The site on this DUF35 domain-containing protein from Alphaproteobacteria posed a mixed chemical problem. Aromatic side chains lay among acidic residues and loop backbone, so a binder had to cover nonpolar surface without stranding the polar groups beside it. All structures and outcomes described here came from computation and, though plausible, were never checked by experiment.

Target sequence: MIEIAAALMLGASRTEVPPESWNCRNQIEVWCAADGCAATPAEESTPMDFWASADGSLSACAYSGCWEGRATVSASAGRLLWIGDNLPFASSVEGAAGDVTLLILAKDGVGFIRAGGIATPVLCRRALKAAD

Starting minibinder, 93 residues: GLNLTVEQKIRGSKKNKKNPDYTVKATAELDEDGDSVILTVTVTDDDGDVVKTVVLKIPVEQIKKHPNKPLLVPIDVDGLSAVKVKHIDVEDN

Here is the predicted structure of the unmutated complex.
């Protein structure tokens, strides 16, 4: 029983697709603090790029650097949730860790991200992050 | 060279009382090899005390790829999650 399952996995391993990944981008930038939210004018927005994978990898990047690390992944009724607690910011020489939370609705790829002061909708597409 | 100082006031969260103001000051210099910008950001509360210092090392090439775009700085102080610093121009000499 166990050997048959292991042989099946080994027999398919050379053609396996990497874990499902999502690439997300924001078209608008919304910043929130406890006393209010505001949309950023397009010319004052900083482009961001978000990646999340079923294996728990999560990153939220601006050109200054990325919050990057491992997240708790859960799924319920077509809602996919990554919760990254205290992720390091890769370009920092002093720790500037932050929480990153990403929700994706699998049906249409519309999602929401909370990272630093950013609290903004995103559009996500399935992607094979390690495709080559 | 590089010469940048940015100062801005940002409203913080209501910790125990009214929203305090923060002063955010950012200074930038090139590293020894000139390949990276060292950005130092200090956050001062309305009593004049420095409550946070963040130092980022950002490749010059990344800054050049995003002309005229503000730079996101992660800051985790009470009620202040991150700020944006005006675009940094990197010039030869």
């Amino acid at each position: 029983m166990i050997e048959i399952a292991a042989a099946l996995m080994l027999g398919a391993s050379r053609t396996e697709v990497p874990p499902e990944s999502w690439n997300c981008r924001n078209q608008i930038e919304v910043w929130c603090a406890a006393d209010g939210c505001a949309a950023t004018p397009a010319e004052e927005s900083t482009p961001m790029d978000f990646w999340a994978s079923a294996d728990g990898s999560l990153s939220a990047c601006a050109y200054s650097g990325c919050w990057e690390g491992r997240a708790t992944v859960s799924a319920s009724a077509g809602r996919l949730l990554w919760i990254g607690d205290n992720l390091p910011f890769a370009s920092s020489v002093e720790g500037a860790a932050g929480d990153v939370t990403l929700l994706i609705l699998a049906k249409d790829g519309v999602g929401f991200i909370r990272a630093g002061g950013i609290a903004t909708p995103v559009l996500c597409r399935r992607a094979l992050k390690a495709a080559d | 060279g590089l010469n940048l100082t940015v100062e801005q006031k940002i409203r913080g969260s209501k910790k125990n009382k009214k929203n305090p103001d923060y002063t955010v000051k950012a200074t930038a210099e090139l590293d020894e090899d000139g390949d990276s910008v060292i950005l130092t950001v200090t956050v001062t509360d309305d009593d004049g005390d420095v409550v946070k210092t963040v130092v980022l090392k950002i490749p010059v090439e990344q800054i050049k790829k995003h002309p005229n775009k503000p730079l996101l700085v992660p800051i985790d102080v009470d009620g202040l999650s991150a700020v944006k610093v005006k675009h940094i121009d990197v010039e030869d000499n």

In the starting design, the first baseline, binder strand 4 paired with the backbone of target S91 and V93. Binder L72, on strand 5, sat among target W31, T46, M48, A62, W67 and F89, while binder K84, on strand 6, formed a salt bridge with target E29.

## Step 1: positions 71 and 76

Changing L to V at position 71 and D to G at position 76 was predicted to improve binding. On strand 5, valine still rested against target Y63 but gave up leucine's backbone hydrogen bond to it and its contact with target S64. Loop residue 76 stopped grazing target A97, and binder K57 lost its backbone pairing with target S91. These losses did not explain the gain. Both mutations entered the baseline.

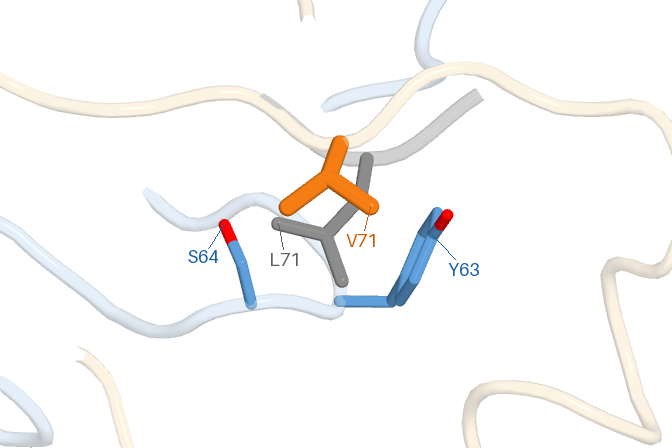
L to V at position 71 beside target Y63 and S64, with the old side chain gray, the new one orange and target residues blue. Here and below, any dashes link polar atoms that lie close in one sampled model; the text goes by what most predictions agree on, which may be fewer bonds.

## Step 2: positions 53, 75 and 82

The calculation disfavored T to V at position 53, I to F at position 75 and A to S at position 82. The first two stayed peripheral. On strand 6, serine kept alanine's contact with target W31 but traded target G116 for a hydrogen bond to the G117 backbone. A hydroxyl may have suited this aromatic neighborhood less than a methyl.

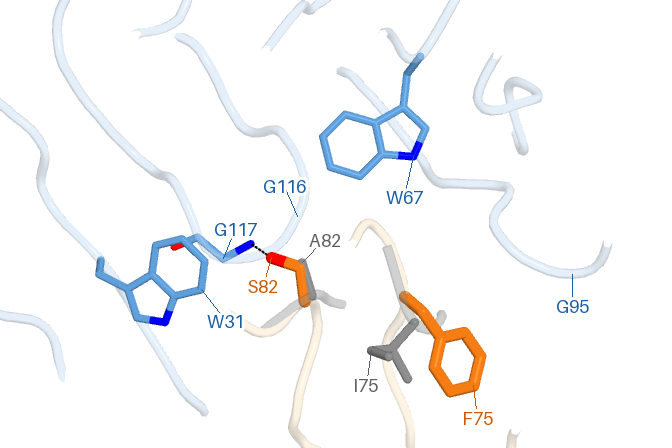
A to S at position 82 and I to F at position 75, with target W31, G95, G116 and G117.

## Step 3: positions 66 and 70

Together, H to Y at position 66 and P to V at position 70 were predicted to impair binding severely. Both lay in the loop before strand 5. Tyrosine kept histidine's contact with target Y63, whereas valine lost proline's contact with target S45 and its backbone hydrogen bond to target T46. Binder L72 also parted from target M48 and F89, suggesting that proline's rigidity had helped position the strand.

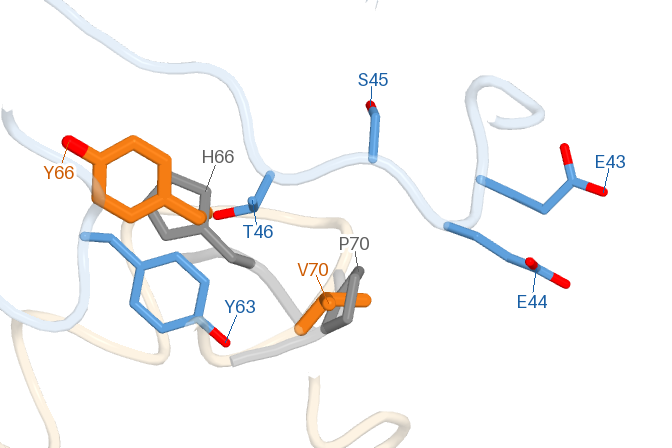
P to V at position 70 and H to Y at position 66, with target E44, S45, T46 and Y63.

## Step 4: positions 52 and 86

K to E at position 52 with K to L at position 86 was disfavored. Binder K52, on strand 4, had hydrogen-bonded to the backbone of target G95. Glutamate, whose charged side chain cannot donate such a bond, merely brushed target A96. Loop position 86 had no lasting target contact in either form.

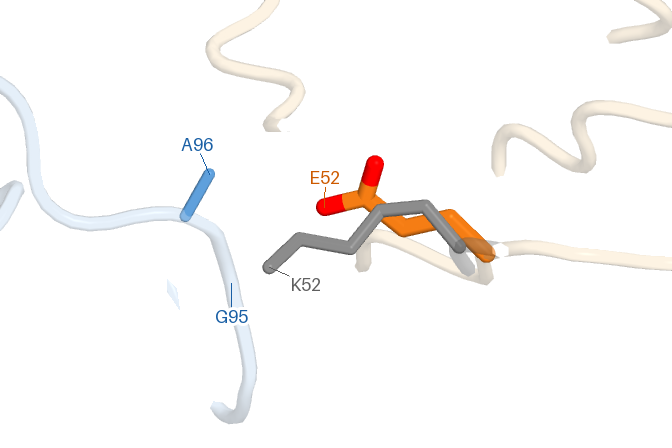
K to E at position 52, near target G95 and A96.

## Step 5: positions 52, 55 and 72

Predicted binding was impaired by K to R at position 52, V to L at position 55 and L to Y at position 72. Arginine lost the bond to target G95, while L55 preserved the binder's pairing with target V93. Tyrosine hydrogen-bonded to target E29 and the T46 backbone but left target W67 and F89, apparently a poor exchange.

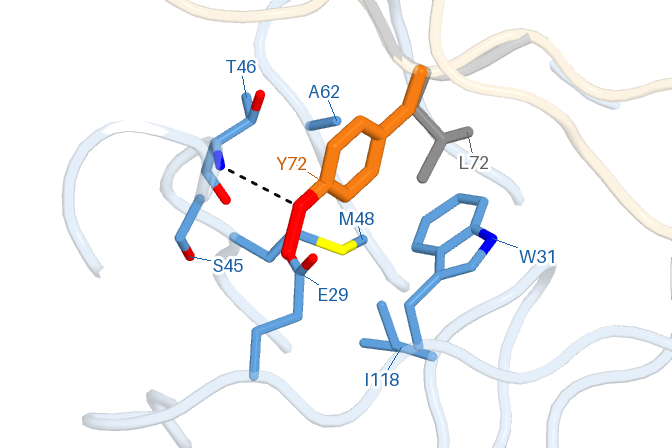
L to Y at position 72, among target E29, W31, T46, M48 and I118.

## Step 6: positions 81 and 82

S to K at position 81 and A to G at position 82 were jointly disfavored. Both positions lost contact with target G116: lysine lay against target A33 instead, and glycine only skimmed target W31. Strand 4 gained backbone bonds to target S91 and E94, which seemingly could not offset the lost packing.

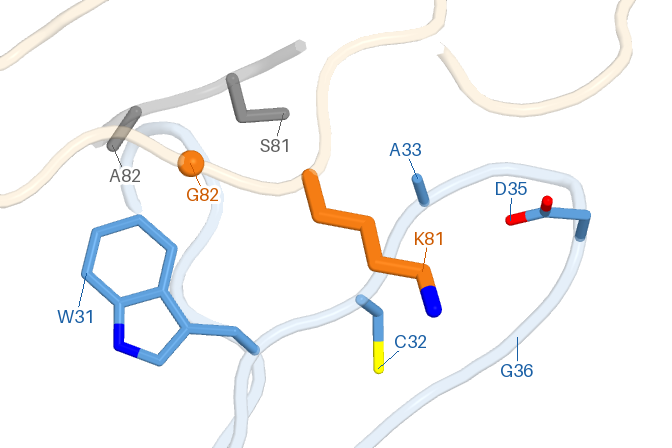
S to K at position 81 and A to G at position 82 near target W31 and A33, with the old binder laid onto the new pose.

## Step 7: positions 56 and 84

The calculation strongly disfavored L to V at position 56 with K to E at position 84. The variant could not be placed reliably on the target. In the baseline, binder L56 touched target F89 and S92, and binder K84 paired with target E29. Charge repulsion was a plausible cause, though the shorter valine may have contributed.

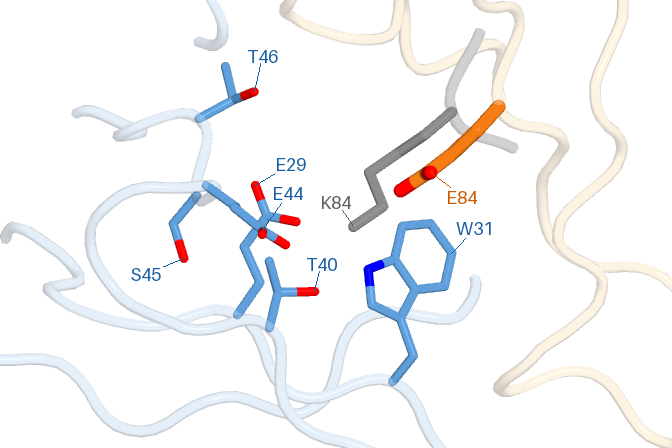
K to E at position 84, with target E29, W31, E44 and T46.

## Step 8: positions 11, 55 and 72

R to N at position 11, V to Y at position 55 and L to F at position 72 were predicted to impair binding greatly. Loop position 11 remained marginal. Tyrosine lost valine's backbone pairing with target V93, and phenylalanine exchanged target T46, M48 and F89 for G116 and I118. Either ring may have been too bulky to leave its strand seated as before.

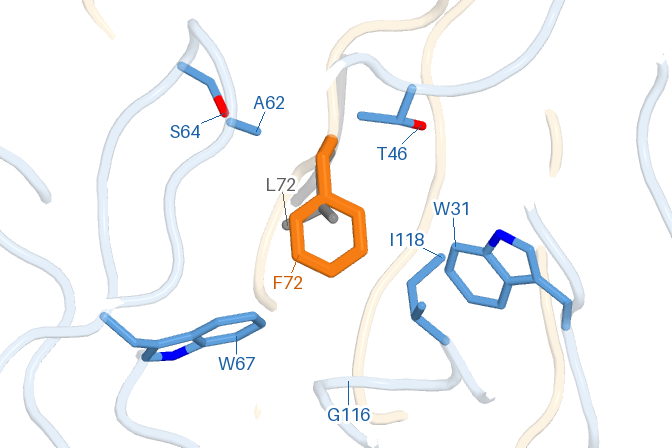
L to F at position 72, among target W31, A62, W67, G116 and I118.

## Step 9: positions 52, 71 and 84

Combining K to Q at position 52, V to G at position 71 and K to R at position 84 was heavily disfavored. Glutamine lost the bond to target G95, and glycine replaced packing against target Y63 with a backbone hydrogen bond. Arginine kept the salt bridge to target E29 but lost target W31, E44 and T46, hinting that lysine's shape mattered alongside its charge.

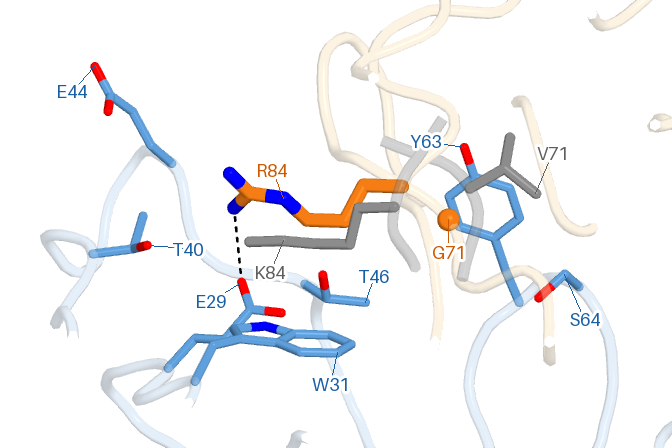
K to R at position 84 and V to G at position 71, with target E29, W31, E44 and Y63.

## Step 10: positions 70, 72 and 84

Modelled binding was sharply impaired by P to Q at position 70, L to F at position 72 and K to F at position 84. Glutamine added a backbone bond with target E44, but binder F72 lost target W31 and T46. Binder F84 lay against target E29 with no charge to complement it, a likely cost that could not be separated from the others.

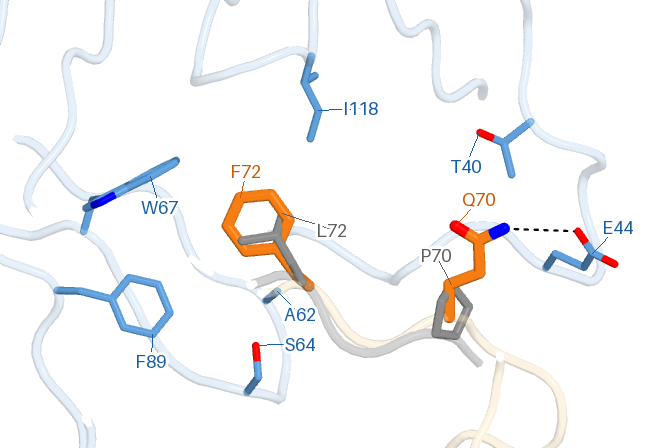
L to F at position 72 and P to Q at position 70, with target E44, W67, F89 and I118.

## Step 11: positions 63, 70 and 72

I to L at position 63, P to Y at position 70 and L to M at position 72 were strongly disfavored. Helix position 63 still only grazed target Y63. Tyrosine reached target E29 and W31 but lost the backbone bond to target T46, and methionine lost leucine's contacts with target T46, A62, S64 and F89. The segment appeared to have shifted to accommodate them.

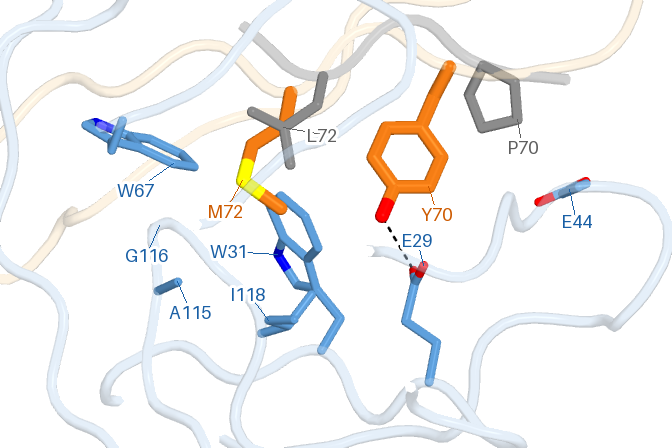
L to M at position 72 and P to Y at position 70, with target E29, W31, E44 and W67.

## Step 12: positions 12 and 62

G to N at position 12 with Q to F at position 62 was predicted to impair binding. Loop position 12 stayed at the fringe of target A34. From the helix, phenylalanine settled against target Y63, which glutamine had scarcely reached, while binder L72 lost target T46. The contacts gave no clear explanation.

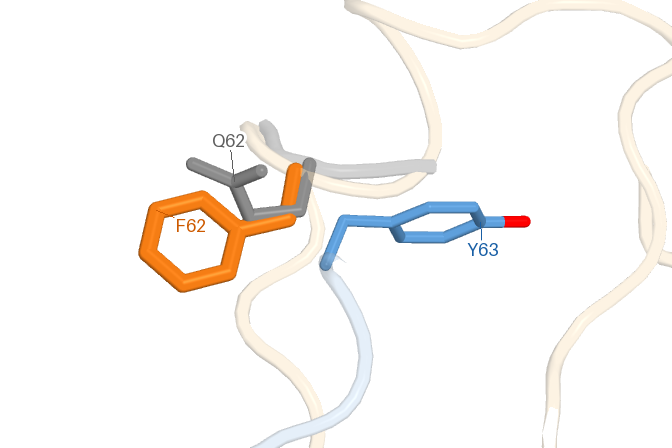
Q to F at position 62, beside target Y63.

## Step 13: positions 49, 57 and 66

The calculation favored D to N at position 49, K to A at position 57 and H to Y at position 66. Position 49 stayed off the interface. Alanine paired its backbone with target S91, which lysine had only brushed, and tyrosine's larger ring covered target P47 as well as Y63. Either could have helped, and tyrosine's presence here pointed to the proline mutation as the likelier problem in step 3. All three mutations joined the baseline.

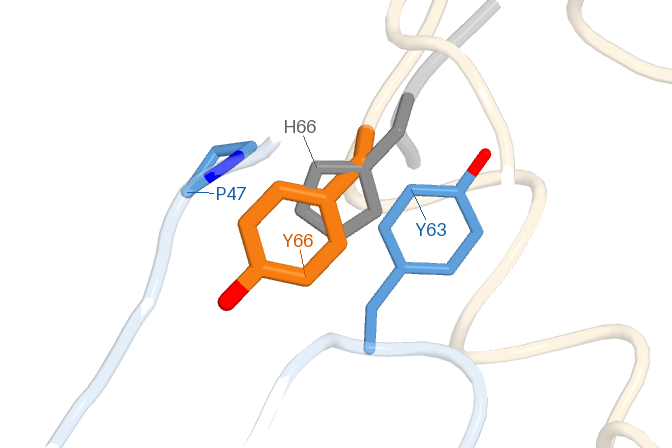
H to Y at position 66, with target P47 and Y63.

## Step 14: positions 68 and 81

N to D at position 68 and S to E at position 81 left predicted binding about the same, and neither was kept. These loop positions retained, respectively, a faint contact with target E43 and packing against target G116, so both seemed to tolerate an acid.

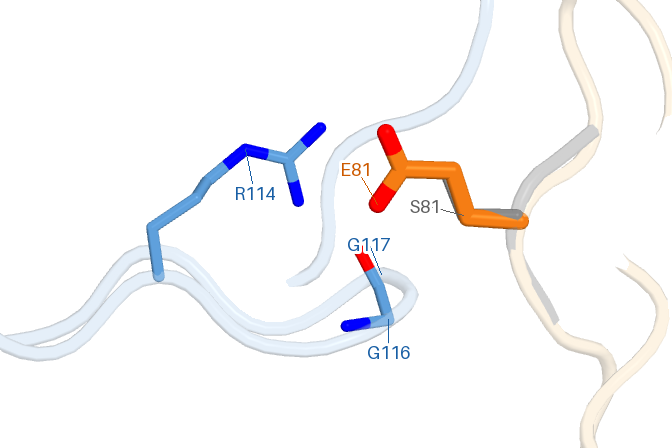
S to E at position 81, near target R114, G116 and G117.

## Step 15: positions 14 and 75

The calculation was essentially indifferent to K to E at position 14 with I to L at position 75, and the baseline stood. Position 14 never engaged the target steadily, and position 75 skimmed target A96 with either side chain, consistent with minor roles for both loop residues.

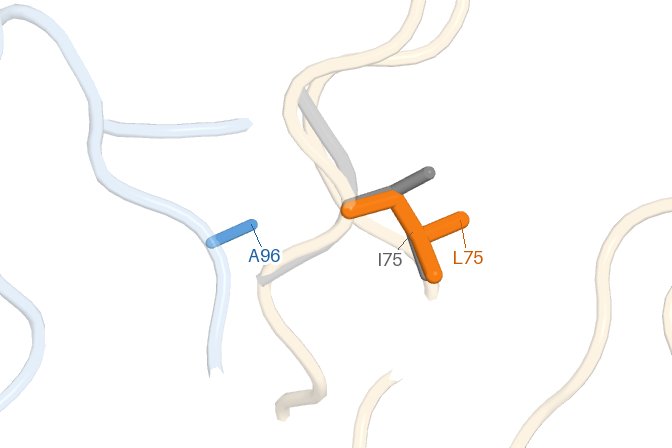
I to L at position 75, beside target A96.

## Step 16: positions 62, 71 and 84

Q to V at position 62, V to S at position 71 and K to P at position 84 were predicted to impair binding drastically. No dependable binding arrangement emerged. Proline removed the charge facing target E29 and may have distorted strand 6, while serine offered target Y63 less nonpolar surface than valine had.

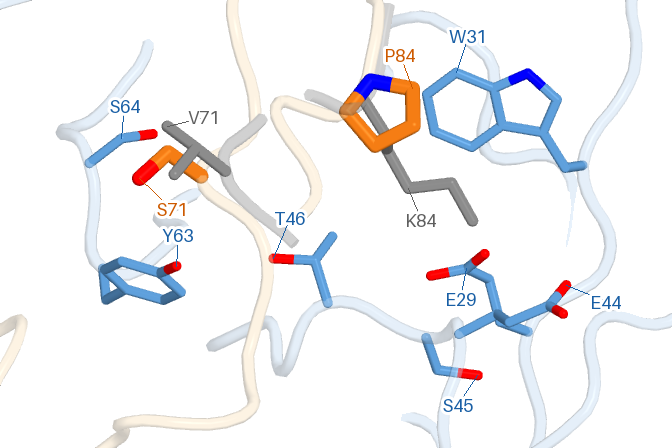
K to P at position 84 and V to S at position 71, laid onto the earlier design's pose, with target E29, W31 and Y63.

## Step 17: positions 70, 74 and 87

P to K at position 70, P to Q at position 74 and H to Y at position 87 were heavily disfavored, and the binder's placement became uncertain. Binder P70 had lain against target E44 and S45, and binder P74 against target W67, F89 and A96, whereas position 87 had no stable contact. Replacing both prolines probably cost rigidity and nonpolar fit.

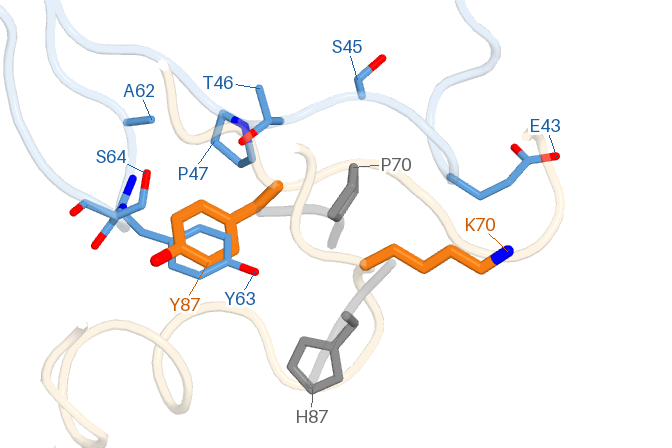
P to K at position 70 and H to Y at position 87, laid onto the earlier design's pose, with target S45, T46 and Y63.

## Step 18: positions 53, 55 and 70

The calculation disfavored T to N at position 53, V to Y at position 55 and P to R at position 70. Asparagine lost a faint contact with target E94, and tyrosine lost the backbone pairing with target V93 and E94. Arginine kept proline's contacts and added a backbone bond with target S45, so the disturbed strand 4 seemed the likelier cause.

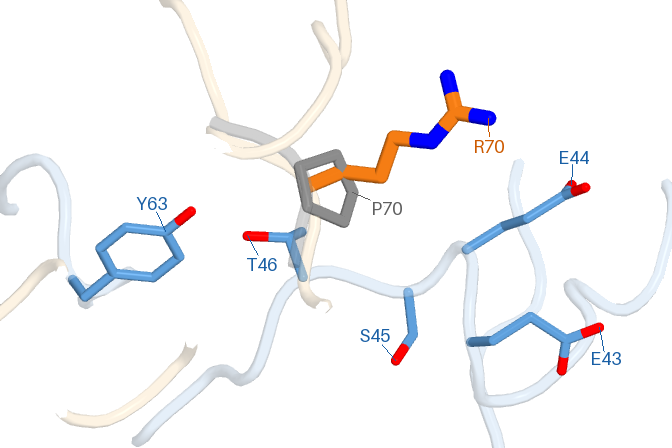
P to R at position 70, with target E44, S45, T46 and Y63.

## The final design and the target's preferences

The best design was the baseline from step 13, which the calculation favored by a wide margin over the start. It carried N49, A57, Y66, V71 and G76.

Final sequence: GLNLTVEQKIRGSKKNKKNPDYTVKATAELDEDGDSVILTVTVTDDDGNVVKTVVLAIPVEQIKKYPNKPVLVPIGVDGLSAVKVKHIDVEDN

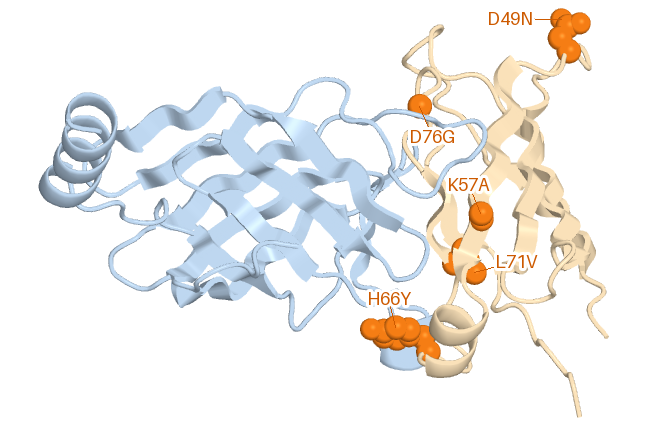
The final complex, with the target pale blue, the binder pale orange and side chains that differ from the start as orange spheres.

Because mutations always came in groups, preferences at single positions remained inferences. At the center, the predictions favored leucine at binder position 72, among target W31, W67 and F89, flanked by prolines at 70 and 74. They also favored alanine at 82 against target W31, and lysine at 84, which combined a salt bridge to target E29 with packing along its aliphatic stem.

Around that center, they favored valine at 55 and alanine at 57 on a strand paired with the backbone of target S91, V93 and E94, with leucine at 56 against target F89 and lysine retained at 52. The preferred cover for target Y63 was tyrosine at 66 with valine at 71.

The predictions argued against aromatics or methionine at 72, tyrosine at 55, serine or glycine at 82, and replacing binder P70 or K84. Extra hydrogen bonds did not rescue variants that gave up the central packing or the strand pairing.